# Fitting a minibinder to lumazine synthase

How can a small protein cover exposed hydrophobic side chains while also satisfying the charged groups around them? That is the problem posed by this largely helical site on 6,7-dimethyl-8-ribityllumazine synthase from Buchnera aphidicola subsp. Acyrthosiphon pisum, where phenylalanine, leucine and isoleucine lie among lysines and acidic residues.

Target sequence: MNIIQSGITAENSSIAIIIARFNEFINKNLLLGALDTLKRIGQVHEENILKIYVPGTYEIPTIASYIAKSGKYDAIIAIGTIIKGQTDHFKYIANDTSSSLSRISTQYFLPITLGILTTKNIEQSIERSGTKMGNKGSDAALAALEMINVMKKLKKVIYY

Starting minibinder, 68 residues: MSELQKIAADMKSQFENAKNKKEFYAALDEMQRLFAPFDETSNAYITEALNLASVMAKRLKEIKAMEQ

All structures and outcomes here are computed estimates of interface quality, and no experiment supports them. Each mutant carries one or more swaps in the binder and is compared with the working design, the best one so far.

## 1. What does L28V+L50T do?

Prediction: The mutant scores far below the starting design, which stays in place. Binder L28, in helix 2, rests on target F25, while L50, in helix 3, covers target L32, G33 and D36. Both swaps shorten a leucine, and threonine adds a polar hydroxyl. Lost hydrophobic packing is a plausible cause, but the mutant cannot be placed reliably on the target.

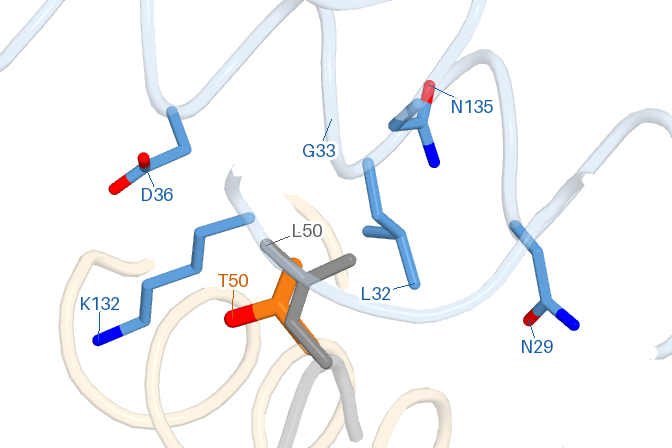
L50T is shown with the old side chain gray, the new one orange, and target residues including L32, G33 and D36 blue. Each close-up shows one of several predicted models, with close polar atoms joined by dashes; the discussion ignores those that don't recur across predictions.

## 2. How does F24I+M56W fare?

Prediction: The pair is predicted to be severely damaging and is dropped. Binder F24, in helix 2, lies against target I126, and M56, in helix 3, against target F25. With no dependable model of the new complex, the cause could be the lost ring at 24, crowding by tryptophan at 56, or both.

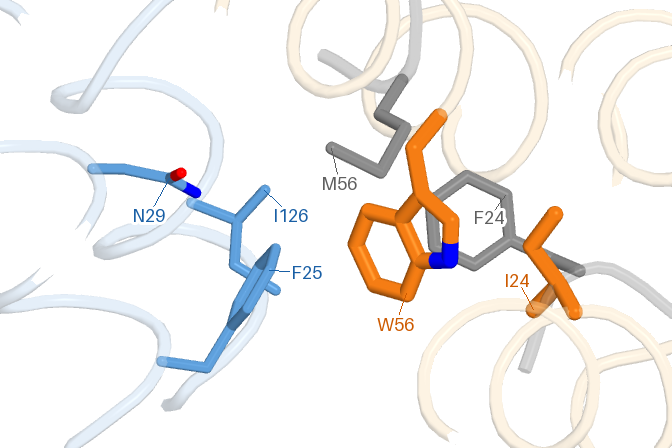
F24I+M56W is shown with target F25, N29 and I126.

## 3. What about L28V alone?

Prediction: It scores about level with the working design and is not adopted. Valine still reaches target F25, and binder E40 gains a salt bridge to target K51. A smaller hydrophobic residue seems sufficient here, which points to L50T as the likely problem in mutant 1.

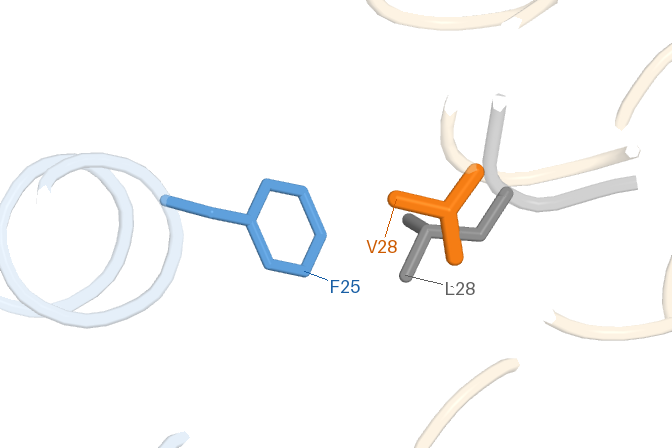
L28V appears beside target F25.

## 4. Does S54A make a difference?

Prediction: The swap is tolerated, with no clear gain, so serine stays. In helix 3, binder S54 hydrogen bonds to the backbone of target G130 through its own backbone and its hydroxyl. Alanine only grazes target G130, T131 and K132, suggesting that those bonds contribute little.

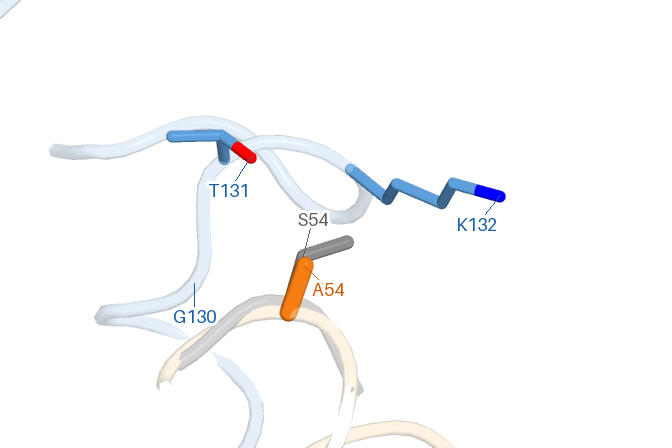
S54A is drawn with target G130, T131 and K132.

## 5. What follows from N43Y+L50H?

Prediction: These swaps are expected to impair binding greatly, and neither is kept. Binder N43, in helix 3, originally hydrogen bonds to target K39, and L50 packs against the target helix bearing L32. No reliable bound arrangement emerges. Tyrosine may disrupt the hydrogen bond, or polar histidine may fit poorly in leucine's place.

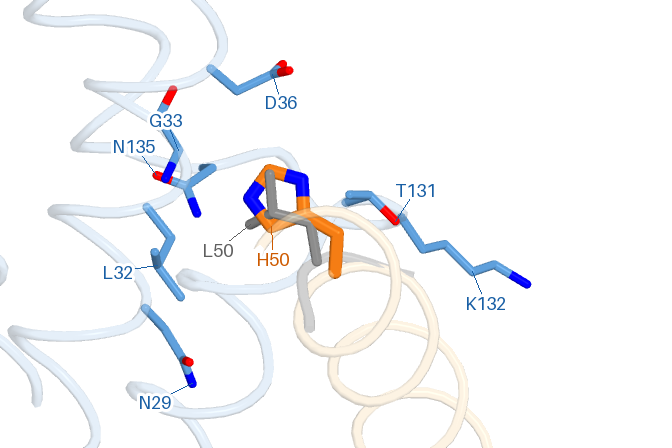
L50H is shown among target residues including L32, G33, D36 and K132.

## 6. How does S54N compare?

Prediction: The mutant scores much the same, leaving the working design unchanged. Asparagine keeps the backbone hydrogen bond to target G130 but loses the side-chain one, and binder A57 no longer rests on G130. Again, serine's hydroxyl looks dispensable.

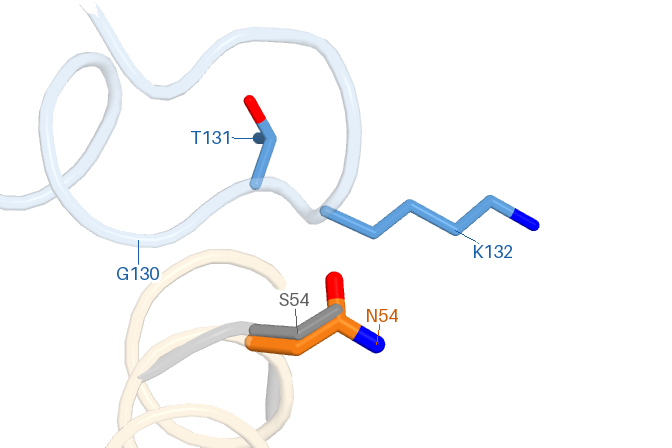
S54N appears with target G130, T131 and K132.

## 7. What happens with L50V?

Prediction: This swap scores far below the working design and is discarded. Leucine's contacts with target L32, G33 and D36 give way to an uncertain placement of the whole binder. Valine is hydrophobic too, so the position probably also depends on leucine's reach or its greater ease in a helix.

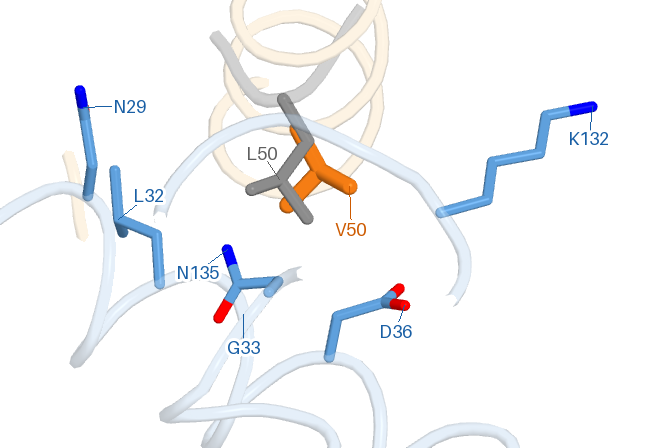
L50V is drawn near target L32, G33, D36 and N135.

## 8. What is the effect of I46L+A57D?

Prediction: The combination is highly damaging in the model and is set aside. Both positions lie in binder helix 3, with I46 on target L32 and D36, and A57 on target E127 and G130. Aspartate could be repelled by E127, while leucine changes the branching at 46. The mutant has no trustworthy pose, and neither swap can be singled out.

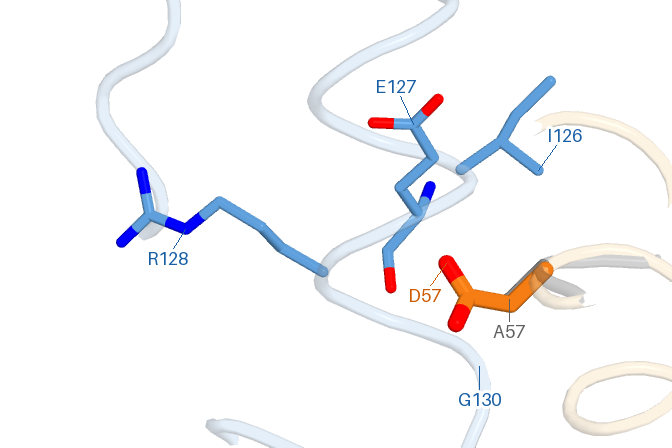
A57D is laid onto the earlier design's pose, beside target I126, E127, R128 and G130.

## 9. Where does K64R land?

Prediction: It lands roughly even with the working design, which keeps its lysine. Arginine preserves the salt bridge from helix 3 to target E127 and adds packing on target E123. Meanwhile, target G130 loses its packing with binder A57 and its bond to the S54 hydroxyl. Either positive residue appears to suit this acidic patch.

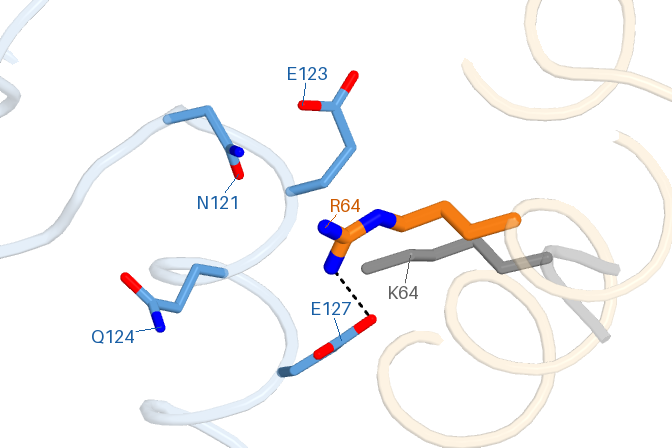
K64R is shown with target N121, E123, Q124 and E127.

## 10. And L50F?

Prediction: Phenylalanine is predicted to impair binding sharply, so leucine remains. No credible complex replaces the one in which binder L50 meets target L32, G33 and D36. Glycine leaves a shallow hollow on a helix, and leucine may fill it in a way that neither shorter side chains nor rigid rings can.

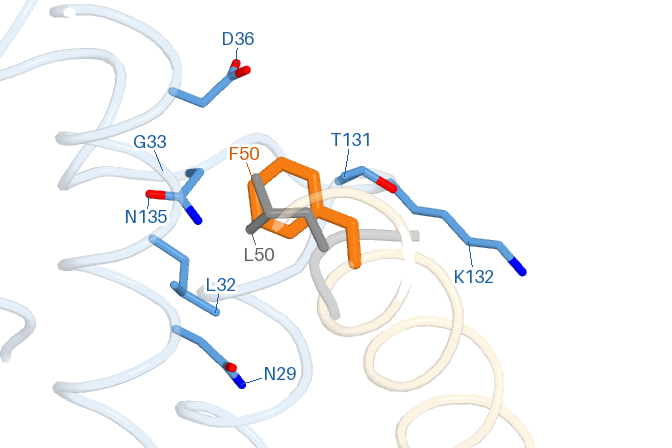
L50F appears among target residues including N29, L32, G33 and D36.

## 11. What does A49G change?

Prediction: The mutant scores far above the working design and replaces it. Position 49, in binder helix 3, only brushes target L32 as either alanine or glycine. The differences lie elsewhere: binder E40 gains a salt bridge to target K51 and a hydrogen bond to target Y53, and binder I46 picks up target L35. Hydrogen bonds from binder N43 to target K39 and from binder S54 to target G130 disappear. Removing a methyl group may let the helix settle differently, though the local contacts do not explain the gain.

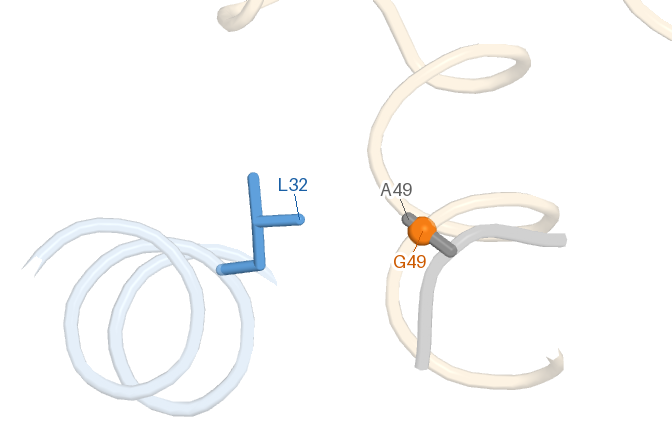
A49G is drawn beside target L32.

## 12. How does S54A behave alongside G49?

Prediction: Alanine is again tolerated without benefit and is not retained. Binder S54 now has no persistent partner, and its replacement makes only glancing contact with target G130. There seems to be little for this swap to disturb.

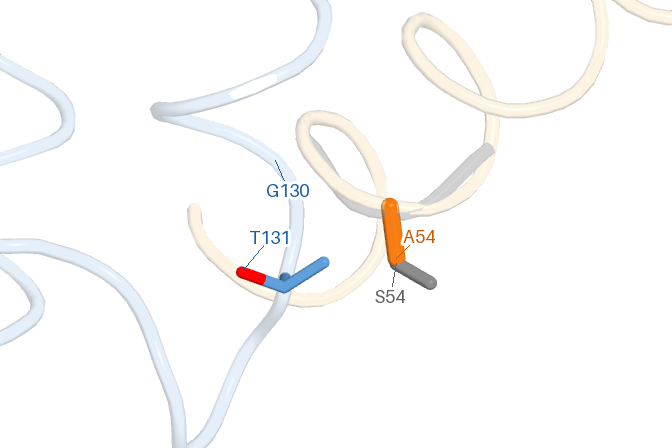
S54A is shown with target G130 and T131.

## 13. What comes of Y45L+A53N?

Prediction: The pair scores far below the working design and is dropped. In helix 3, binder Y45 hydrogen bonds to target K28 and lies on target L32; leucine loses the bond and scarcely reaches L32. Binder N53 keeps alanine's packing on target N29 and adds a hydrogen bond to it. Binder E40 also meets target L31, and N43 regains target K39. Losing tyrosine may outweigh these additions, but the swaps are not tested separately.

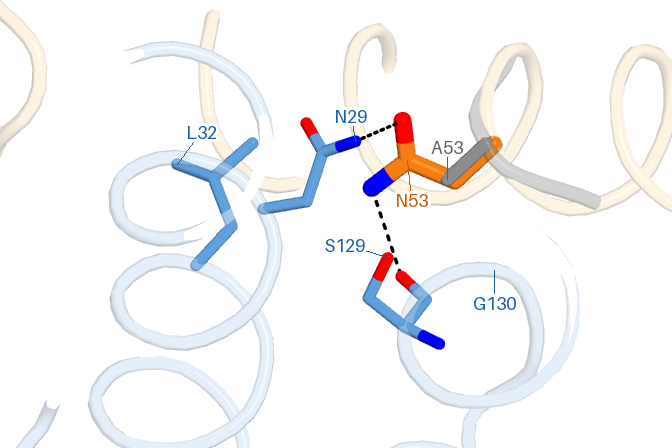
A53N appears with target N29, L32, S129 and G130.

## 14. How does the interface respond to E40H?

Prediction: Histidine is expected to be very damaging, and glutamate stays. From a binder loop, E40 forms salt bridges with target K28 and K51 and a hydrogen bond with target Y53. Histidine hydrogen bonds to K51 and Y53 but gives up the salt bridges and the packing on K28. Although binder M56 gains target I126, a mostly neutral ring seems a poor substitute for a negative charge between lysines.

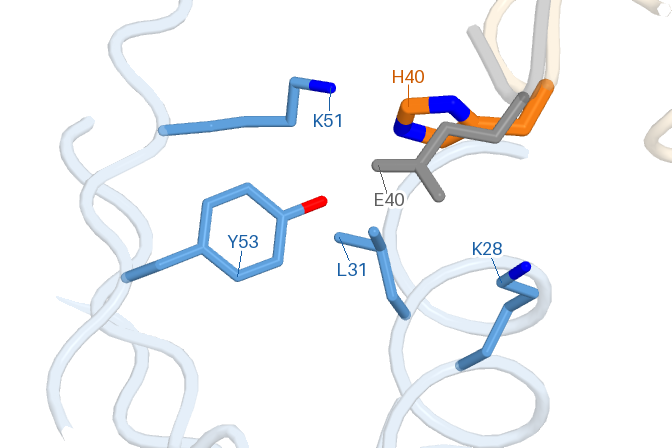
E40H is drawn with target K28, L31, K51 and Y53.

## 15. What does E40D+I46V bring?

Prediction: The mutant is predicted to impair binding and is not kept. Aspartate retains the salt bridges to target K28 and K51 but loses the hydrogen bond to target Y53. Valine keeps target L35 and D36 while trading K39 for L32. Both side chains are shorter, so reduced reach at either position could be responsible.

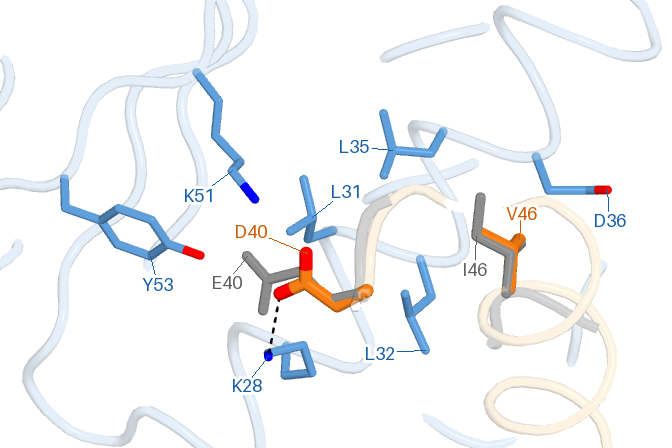
E40D+I46V is shown with target residues including K28, L35, D36, K51 and Y53.

## 16. How does L28V+M31Y turn out?

Prediction: Together the swaps are predicted to be advantageous, and both enter the working design. These helix 2 positions contact target F25 before and after, and binder N43 recovers its hydrogen bond to target K39. Tyrosine may offer F25 a better aromatic partner. The neutral result for L28V hints that M31Y matters more, but that comparison predates A49G, and valine might help by making room for the ring.

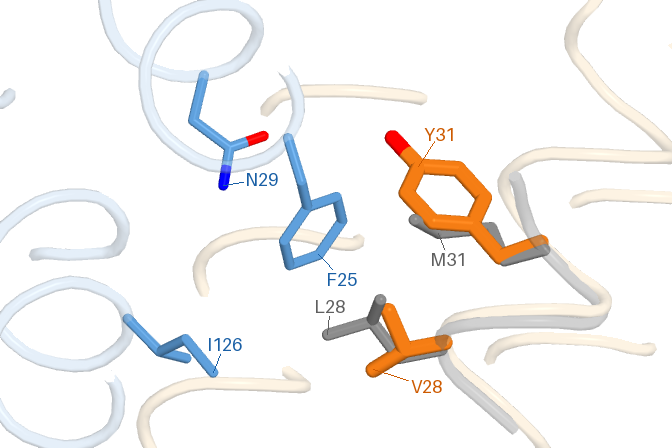
L28V+M31Y appears with target F25, N29 and I126.

## 17. Does T41S alter the picture?

Prediction: It scores on a par with the working design, so threonine stays. Either residue in this binder loop makes a backbone hydrogen bond to target K39, while the side-chain bond moves from target E46 to K51. Exchanging one polar partner for another appears to be an even trade.

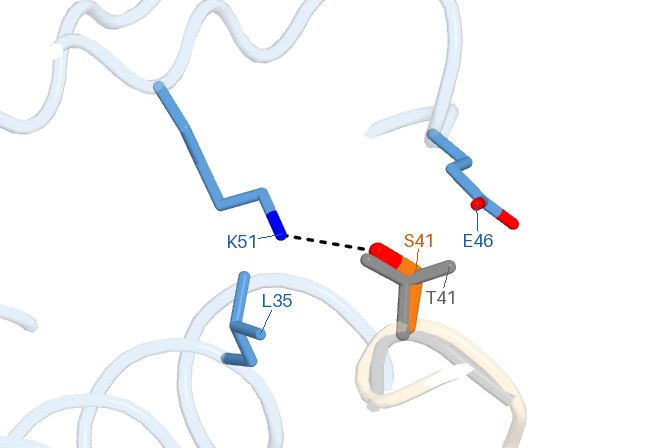
T41S is drawn with target L35, E46 and K51.

## 18. What results from A57M?

Prediction: Methionine scores below alanine and is not adopted. It keeps the contacts with target E127 and G130 and extends to T131. Binder L50 also gains target K132, while binder A53 packs against target G130 and S54 bonds to its backbone. These added contacts do not explain the decline; a long side chain may be awkward where the helices approach closely.

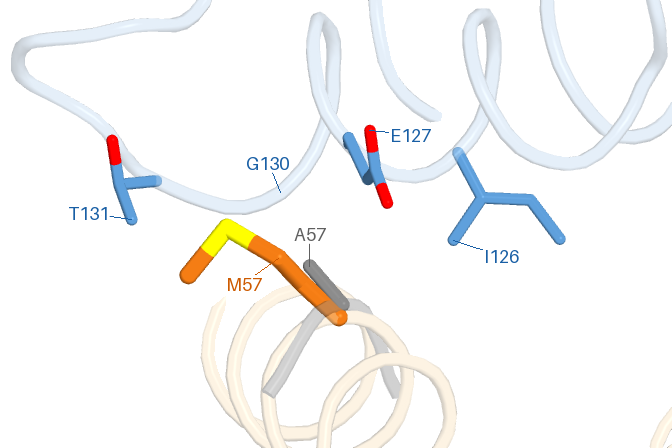
A57M is shown with target I126, E127, G130 and T131.

## 19. What does M56A do?

Prediction: The swap is predicted to improve binding and is carried forward. Methionine packs against target F25, whereas alanine hardly reaches it. Binder K64 gains packing on target E123, and E40 loses packing on target K28 while keeping the salt bridge. With binder V28 and Y31 already on F25, a flexible methionine may be redundant or crowded, though the contacts alone do not establish this.

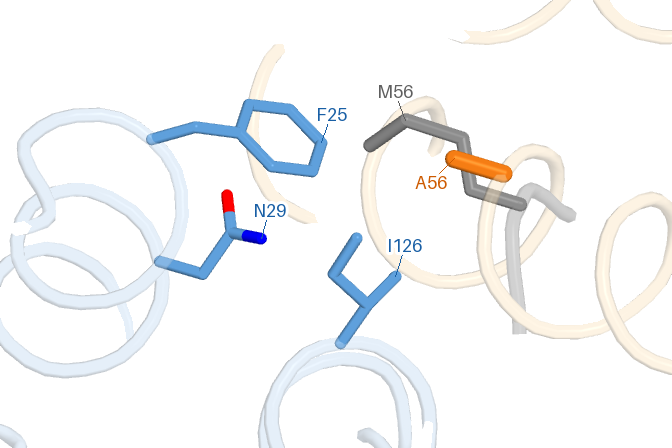
M56A appears with target F25, N29 and I126.

## What does this target want from a binder?

The best design combines L28V+M31Y+A49G+M56A. It scores far above the start and has a confidently predicted interface.

Final sequence: MSELQKIAADMKSQFENAKNKKEFYAAVDEYQRLFAPFDETSNAYITEGLNLASVAAKRLKEIKAMEQ

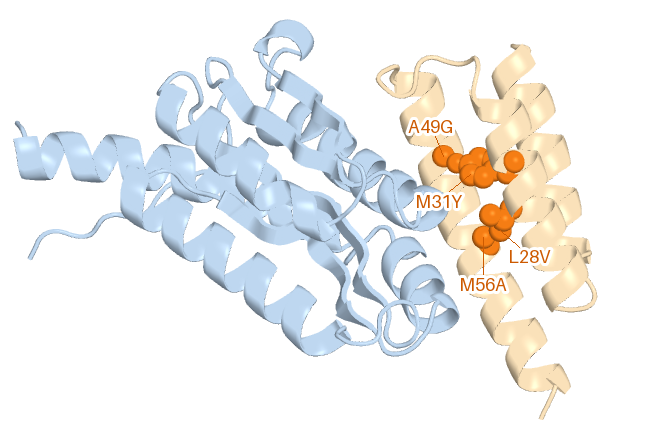
The final complex is shown with the target pale blue, the binder pale orange, and side chains that differ from the start as orange spheres.

The predictions favor closely fitted hydrophobic side chains. The clearest case is leucine at binder position 50, against target L32 and D36, since every mutant replacing it fares far worse. Nearby, binder I46 covers target L35 and D36, and Y45 spans target K28 and L32, although both are changed only in pairs. Target F25 is well served by valine at 28 with tyrosine at 31, while binder F24, Y25 and L60 cover target I126.

Among the charged contacts, the models favor glutamate at binder position 40, with the charge for target K28 and K51 and the length to reach Y53. Lysine or arginine suits position 64 opposite target E127. Positions 41 and 54 accept the modest swaps tried.

Elsewhere along helix 3, the predictions favor small residues: glycine at 49 and alanine at 56 and 57. They argue against reshaping L50, removing the charge at 40 or adding bulk at 57, and against assuming that extra contacts make a better design.